Engineer: The target is an archaeal thioredoxin-like fold domain-containing protein: MKIEVFHSDPPCKKCQKSSEIAKKVAEEFEDITVEDFGPNDGRFDELGIMMTPTTVIEEQILKQGGVPREEEVRKAIQKFKGD

The starting binder is a nanobody, numbered sequentially: QVQLQESGGGLVAAGGSLRLSCAASGNGSHKMIKGWYRQAPGKERELVASINLFENTYYADSVKGRFTISRDNAKNTVYLAMASLKPEDTAVYYCAAAEARRSLSLLGGEEDWDYWGQGTQVTVSS

Predicted starting complex, target first:
Amino acid sequence: MKIEVFHSDPPCKKCQKSSEIAKKVAEEFEDITVEDFGPNDGRFDELGIMMTPTTVIEEQILKQGGVPREEEVRKAIQKFKGD
Amino acid sequence: QVQLQESGGGLVAAGGSLRLSCAASGNGSHKMIKGWYRQAPGKERELVASINLFENTYYADSVKGRFTISRDNAKNTVYLAMASLKPEDTAVYYCAAAEARRSLSLLGGEEDWDYWGQGTQVTVSS
Repeated sequence: MKIEVFHSDPPCKKCQKSSEIAKKVAEEFEDITVEDFGPNDGRFDELGIMMTPTTVIEEQILKQGGVPREEEVRKAIQKFKGD
Repeated sequence: QVQLQESGGGLVAAGGSLRLSCAASGNGSHKMIKGWYRQAPGKERELVASINLFENTYYADSVKGRFTISRDNAKNTVYLAMASLKPEDTAVYYCAAAEARRSLSLLGGEEDWDYWGQGTQVTVSS
């Protein structure tokens, strides 16, 4: 399972927080990778990301233009792993 | 193989309400992005609303404030609640599903949707 966090350049305070939350929650599960992307990495264009921070789980947007709560990230992982 | 079955269409007076349902079945279908399209006679099929697994939604401008998309993951069913119906809403309504979307917009063209239902007719009389 892949979690992607999209940040401004330089990363904003909310961007840093979103990445920290994703990494912290990911440690509760097996086989989760968390990657961070800046606007020059090309991944923005591939996914059409227009706001930062944006948190994406398995190519579906969890939160855009804000920081997700830990519980939101946890529930989203659980929903995707199949209830 | 994913299958989509619409229900809830019918004849309704202008200003009335209907709720469409789309029951999905097949492996992975509950994780898919879902959408409602409609096609009026002589017009191209247009996206009405869409929703992802995490309940982020999109609405066409023509239906904002009147239509609400929702999903019940336990039942693997997606709904379109339609209120304040107008004769212009008369169309065949199609449920669609996509395995992955690359954008929050959820606007993708017809080619971005992998599975389609058979459609249900909605007719709004004046």

Where does it sit?

Analyst: On the target's strand residues around Gln60 and Ile61, and the helix bearing Lys79 and Phe80. All structures and binding changes here come from prediction, not experiment. Each step mutates the best binder so far, the template.

Engineer: Binder Leu53 lies against target Lys79 and Phe80, and Asn56 hydrogen-bonds to target Ile61's backbone. Would aspartate and arginine in their respective places outcompete the template?

Analyst: No, they are predicted to lose heavily, with no reliable pose. Aspartate may suit the greasy Phe80 surface poorly, but either mutation could be responsible.

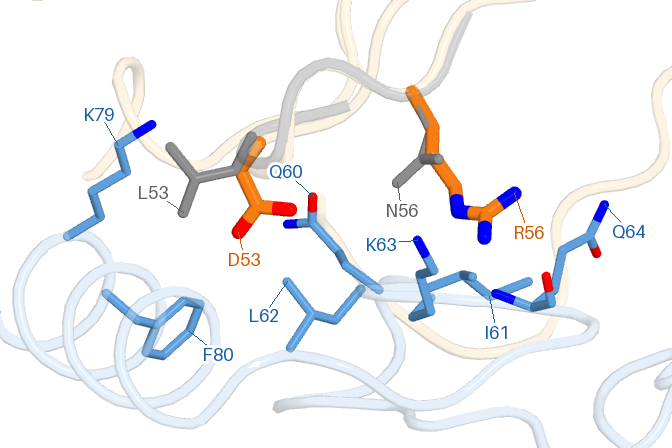
Asp53 and Arg56 overlaid near target Ile61 and Phe80, with old side chains gray, new ones orange and target residues blue. Here and below, any dashes link polar atoms that lie close in one sampled model; the text counts only contacts that most of the models share.

Engineer: Lys31 hydrogen-bonds to target Gln60 and Phe80, Ile33 touches Gln60, and Leu104 touches Ile61. Do tyrosines in place of the first two, with valine at 104, hold the target more firmly?

Analyst: No, less firmly, the prediction says. The pose is uncertain, so crowding near Gln60 is only a guess.

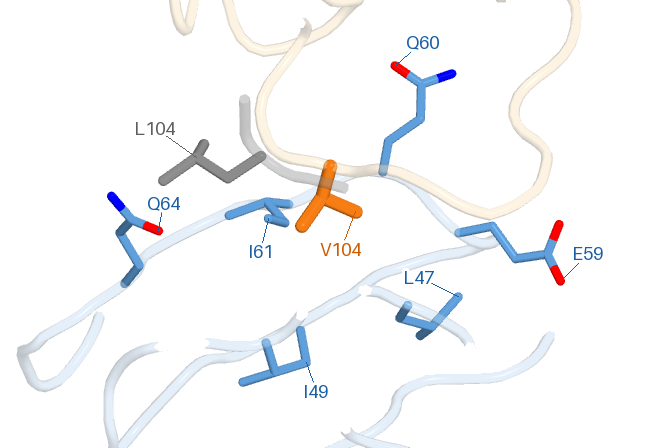
Val104 overlaid near target Leu47 and Ile61.

Engineer: Arg101 grazes target Glu59, and Ser103 has no steady partner. Does the binder attach better with alanine at 101 and aspartate at 103?

Analyst: No, about as before in the model. Both only brush the target, suggesting peripheral positions, though binder Glu55 gains a salt bridge to target Lys79.

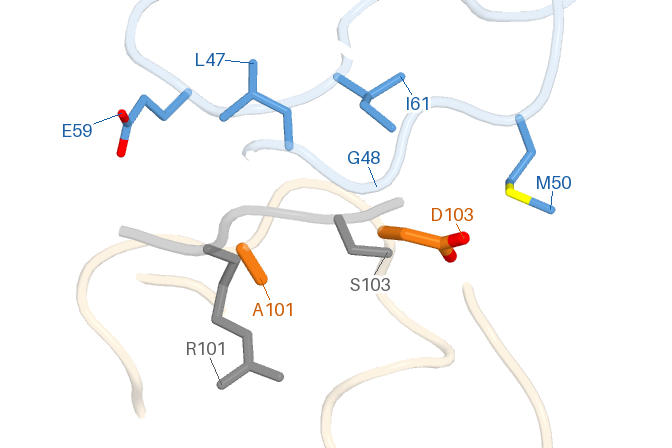
Ala101 and Asp103 near target Leu47, Glu59 and Ile61.

Engineer: Asn52 hydrogen-bonds to target Ile61's backbone, and Ala100 grazes Glu59. Is binding worse or better with glutamine in place of Asn52, serine at 100, and glycines replacing Leu53 and Ser103?

Analyst: Far worse, as predicted, with no dependable pose. Disturbing two adjacent CDR2 contact residues is a plausible cause.

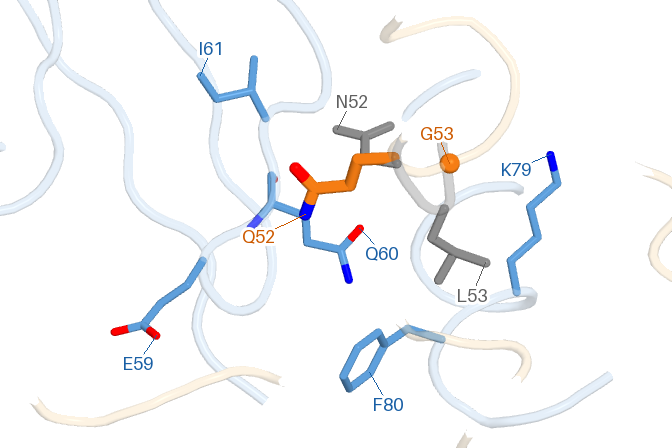
Gln52 and Gly53 overlaid near target Ile61 and Phe80.

Engineer: Rate isoleucine in place of Arg101, beside target Glu59, with asparagine in place of the unengaged Arg102.

Analyst: Neutral, most likely. Asn102 hydrogen-bonds to target Leu47's backbone without predicted benefit, perhaps because an exposed bond merely replaces one to water.

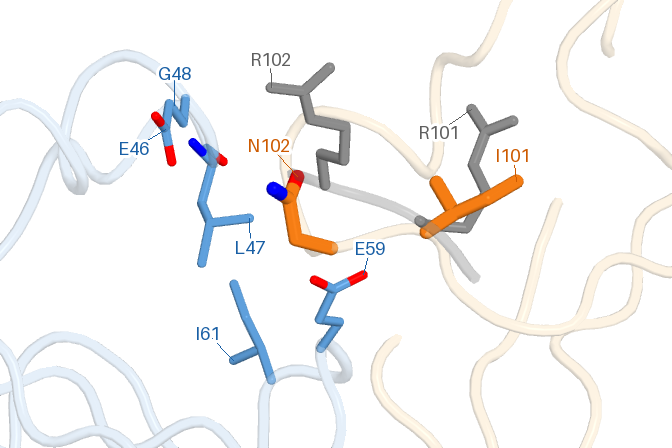
Ile101 and Asn102 near target Leu47 and Glu59.

Engineer: Would glycine at 52, proline at 101 and alanine at 104, replacing residues that meet target Ile61 and Glu59, outcompete the template?

Analyst: No, a heavy loss is predicted, and the placement is unreliable. Glycine cannot make Asn52's side-chain hydrogen bond, though the other mutations may contribute.

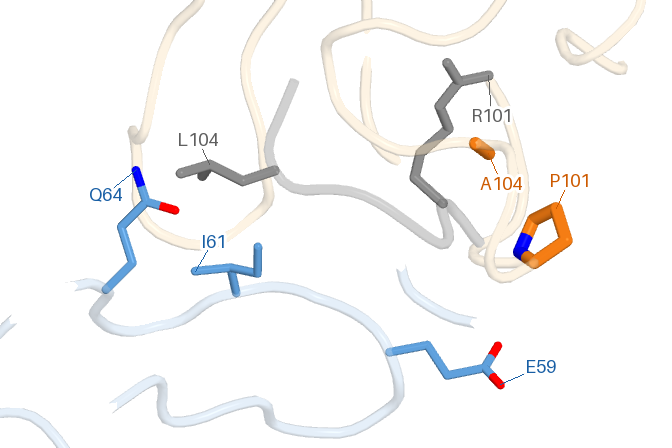
Pro101 and Ala104 overlaid near target Glu59 and Ile61.

Engineer: Does tyrosine alone in place of Lys31, against target Gln60 and Phe80, bind more firmly?

Analyst: No, about as firmly in the model. It keeps the backbone bond to Gln60 and contact with Phe80, while its other hydrogen bond shifts from Phe80 to target Lys79. That looks like an even trade.

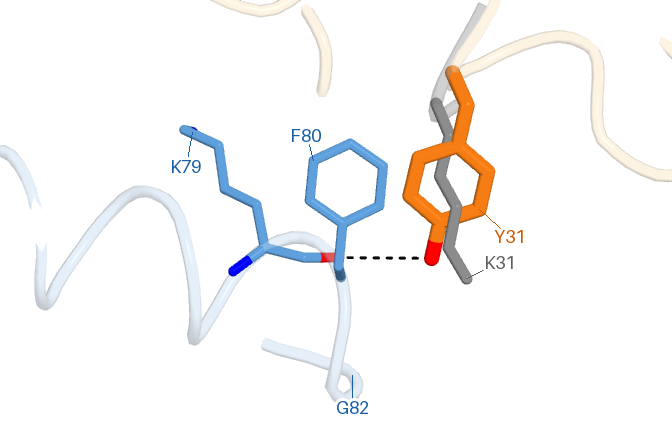
Tyr31 beside target Lys79 and Phe80.

Engineer: With tyrosine in place of Leu53, on target Lys79 and Phe80, and leucine in place of Asn56, bonded to Ile61, does the binder attach better?

Analyst: Yes, it is predicted to, and this becomes the template. Tyr53 keeps leucine's contacts and adds hydrogen bonds to target Asp83 and Lys79's backbone, while Leu56 rests on Ile61. A ring with a polar tip and a greasy side chain seem to match these surfaces, though the credit cannot be divided.

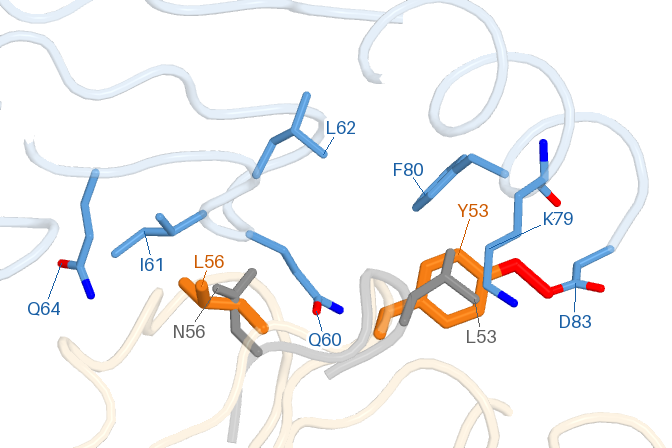
Tyr53 and Leu56 with target Ile61, Lys79, Phe80 and Asp83.

Engineer: Ile33 now only skims target Gln60. Is binding worse or better with proline there?

Analyst: Better, by prediction, so it carries forward. Pro33 sits against Gln60; its compact ring may fit more snugly and stiffen the end of CDR1.

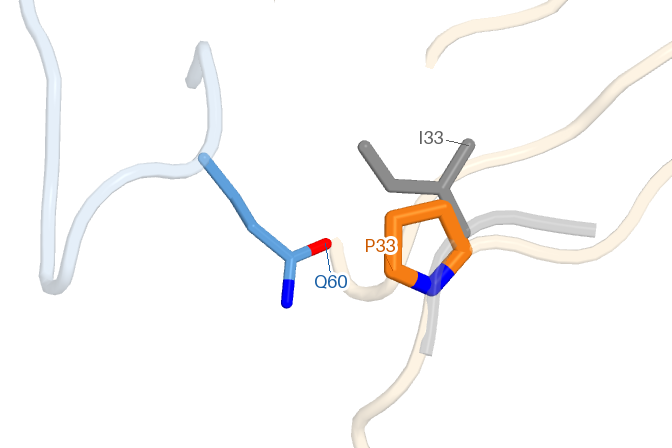
Pro33 beside target Gln60.

Engineer: Rate leucine in place of Asn52, the partner of target Ile61's backbone.

Analyst: Very harmful, most likely, with no trustworthy pose predicted. Leucine is similar in size but lacks the amide, so this lone mutation suggests that the hydrogen bond anchors the interface.

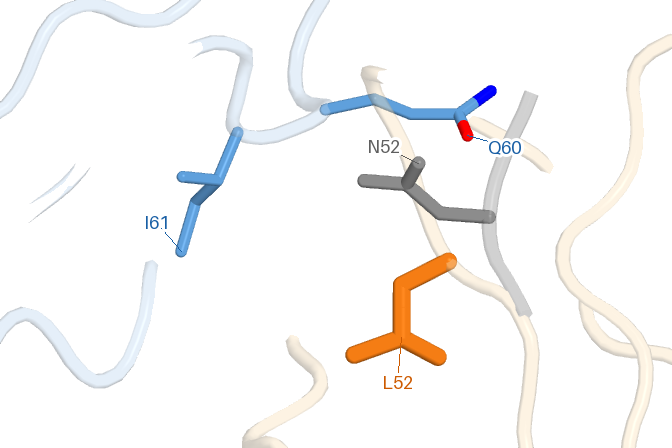
Leu52 overlaid near target Gln60 and Ile61.

Engineer: Pro33 touches target Gln60, Tyr53 bonds to Lys79 and Asp83, Arg101 grazes Glu59, and Leu106 touches Met50. Would aspartate at 33, phenylalanine at 53 and tyrosines at 101 and 106 outcompete the template?

Analyst: No, they are predicted to lose badly, without a settled pose. Removing Tyr53's hydroxyl or putting charge at 33 could hurt, but neither is isolated.

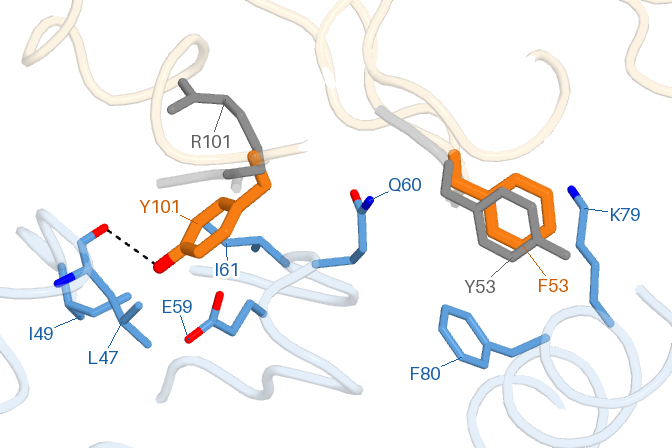
Phe53 and Tyr101 overlaid near target Glu59, Lys79 and Phe80.

Engineer: Arg101 skims target Glu59, while Leu104 and Gly109 now lack steady partners. Do serine, tryptophan and arginine in their respective places bind more firmly?

Analyst: No, just as firmly in the model. Ser101 hydrogen-bonds to target Glu59, and Trp104 lies on Leu47 and Ile61. These added contacts apparently count for little.

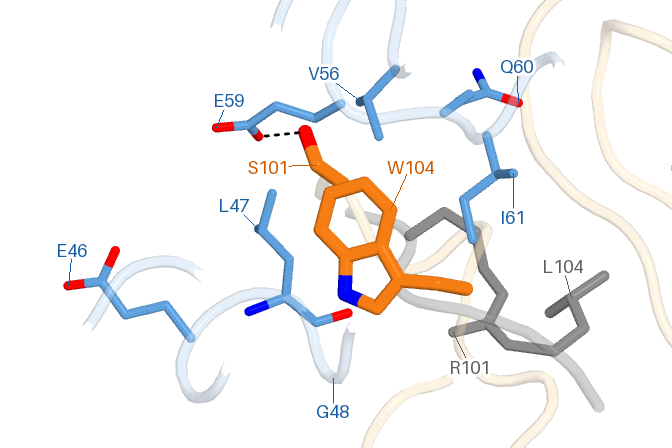
Ser101 and Trp104 near target Leu47, Glu59 and Ile61.

Engineer: His30 touches target Asp83. With arginine in its place, and again serine for Arg101 and arginine for Gly109, does the binder attach better?

Analyst: Yes, predicted attachment improves, and all three enter the template. Arg30 merely grazes Asp83, Ser101 skims target Glu59, and Arg109 has no steady partner. The contacts don't explain the gain, although Arg30's charge could complement Asp83.

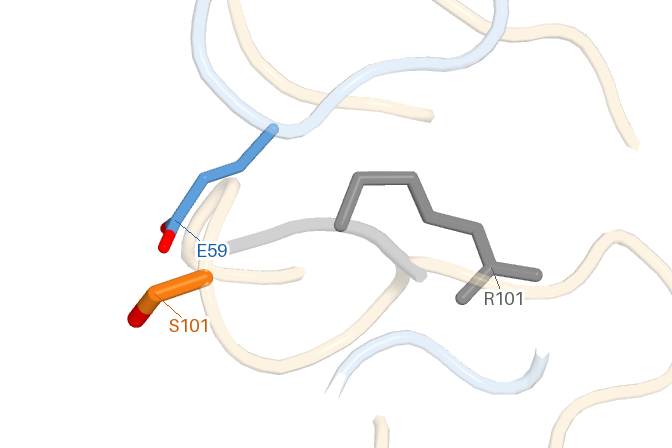
Ser101 near target Glu59, with the earlier binder overlaid.

Engineer: Leu104 now touches target Leu47 and Glu59, Ser105 grazes Gly48, and Leu106 grazes Gln64. Is binding worse or better with tryptophan, asparagine and phenylalanine in their respective places?

Analyst: Neither; the prediction is about unchanged. Trp104 meets target Ile61, Asn105 bonds to Gly48's backbone, and Phe106 makes only glancing contact. CDR3 seems to swap one loose arrangement for another.

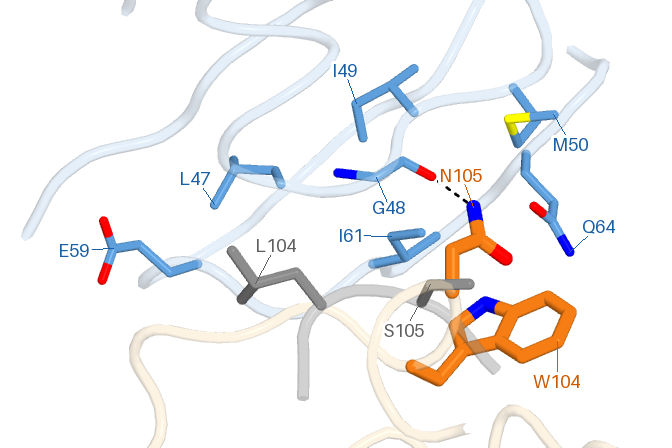
Trp104 and Asn105 near target Gly48 and Ile61.

Engineer: Glu55 forms a salt bridge with target Lys79, and Leu56 touches Ile61 and Gln64. Rate tyrosine at 55 and isoleucine at 56, with tryptophan and asparagine again replacing Leu104 and Ser105.

Analyst: Beneficial, most likely, and the predicted gain makes this the template. Ile56 rests on target Ile61 and Leu62, Tyr55 and Trp104 lack steady contacts, and Asn105 only brushes the surface. Better hydrophobic packing at 56 is plausible but not isolated.

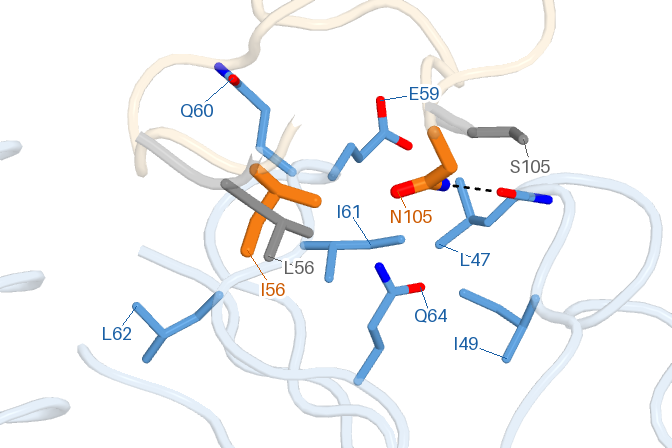
Ile56 and Asn105 near target Glu59, Ile61 and Leu62.

Engineer: Tyr53 bonds to target Lys79 and Asp83, Ile56 touches Ile61 and Leu62, Ser101 skims Glu59, and Glu110 is unengaged. Would restoring Leu53, Asn56 and Arg101, with proline at 110, outcompete the template?

Analyst: No, it is predicted to lose by a wide margin. Leu53 gives up tyrosine's side-chain hydrogen bonds, and Asn56 bonds to the backbone of Ile61 and Leu62, apparently without compensating. That fits the earlier gain at 53 and 56, though four mutations share the result.

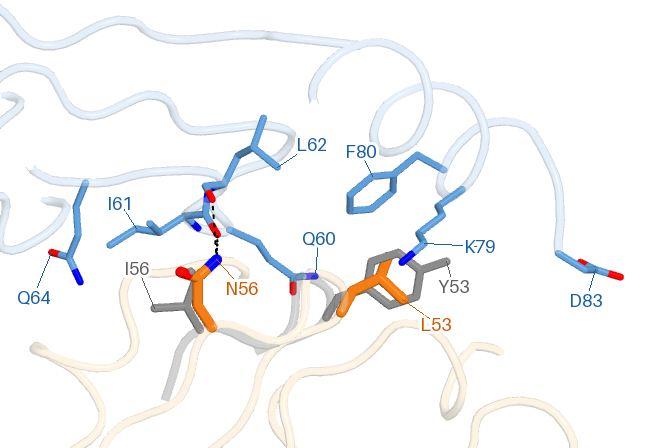
Leu53 and Asn56 with target Ile61, Leu62, Lys79 and Asp83.

Engineer: Asn52 touches target Gln60 and bonds to Ile61, Ser103 grazes Glu46, and Leu106 is unengaged. Do leucine, aspartate and isoleucine in their respective places bind more firmly?

Analyst: No, far less firmly by prediction, with no credible pose. Leu52 is the likeliest cause, given its effect alone.

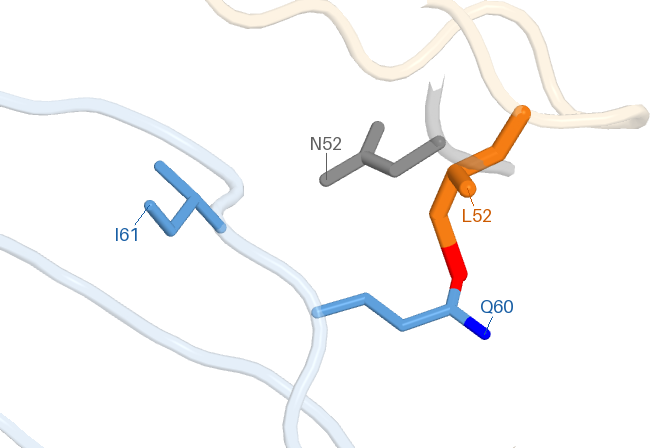
Leu52 beside target Gln60 and Ile61.

Engineer: Which design comes out best?

Analyst: The template that gained Tyr55 and Ile56, with a confidently modelled interface and far better predicted binding than the start: QVQLQESGGGLVAAGGSLRLSCAASGNGSRKMPKGWYRQAPGKERELVASINYFYITYYADSVKGRFTISRDNAKNTVYLAMASLKPEDTAVYYCAAAEASRSWNLLGREEDWDYWGQGTQVTVSS

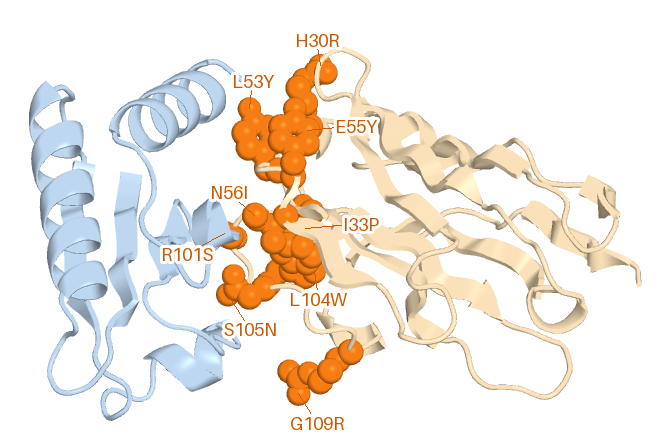
The final complex, with the target pale blue, the binder pale orange and changed side chains as orange spheres.

Engineer: What does this target want from a binder?

Analyst: The predictions favor an interface carried by CDR1 and CDR2. Binder Asn52 bonds to target Ile61's backbone, and the backbones of binder residues 31 and 53 bond to target Gln60, with compact Pro33 alongside. Position 31 accepts lysine or tyrosine against target Phe80.

They also favor tyrosine at 53, reaching target Lys79, Phe80 and Asp83, and a branched hydrophobic residue at 56, over Ile61. Binder Phe54, never varied, covers target Ile57, Leu62, Ala76 and Phe80, and Arg30 adjoins Asp83.

Avoid replacing Asn52. Be wary of small or acidic residues at 53 and bulky or charged ones at 33, though those appear only in combinations. CDR3 tolerates many mutations, but extra contacts there bring no clear predicted gain.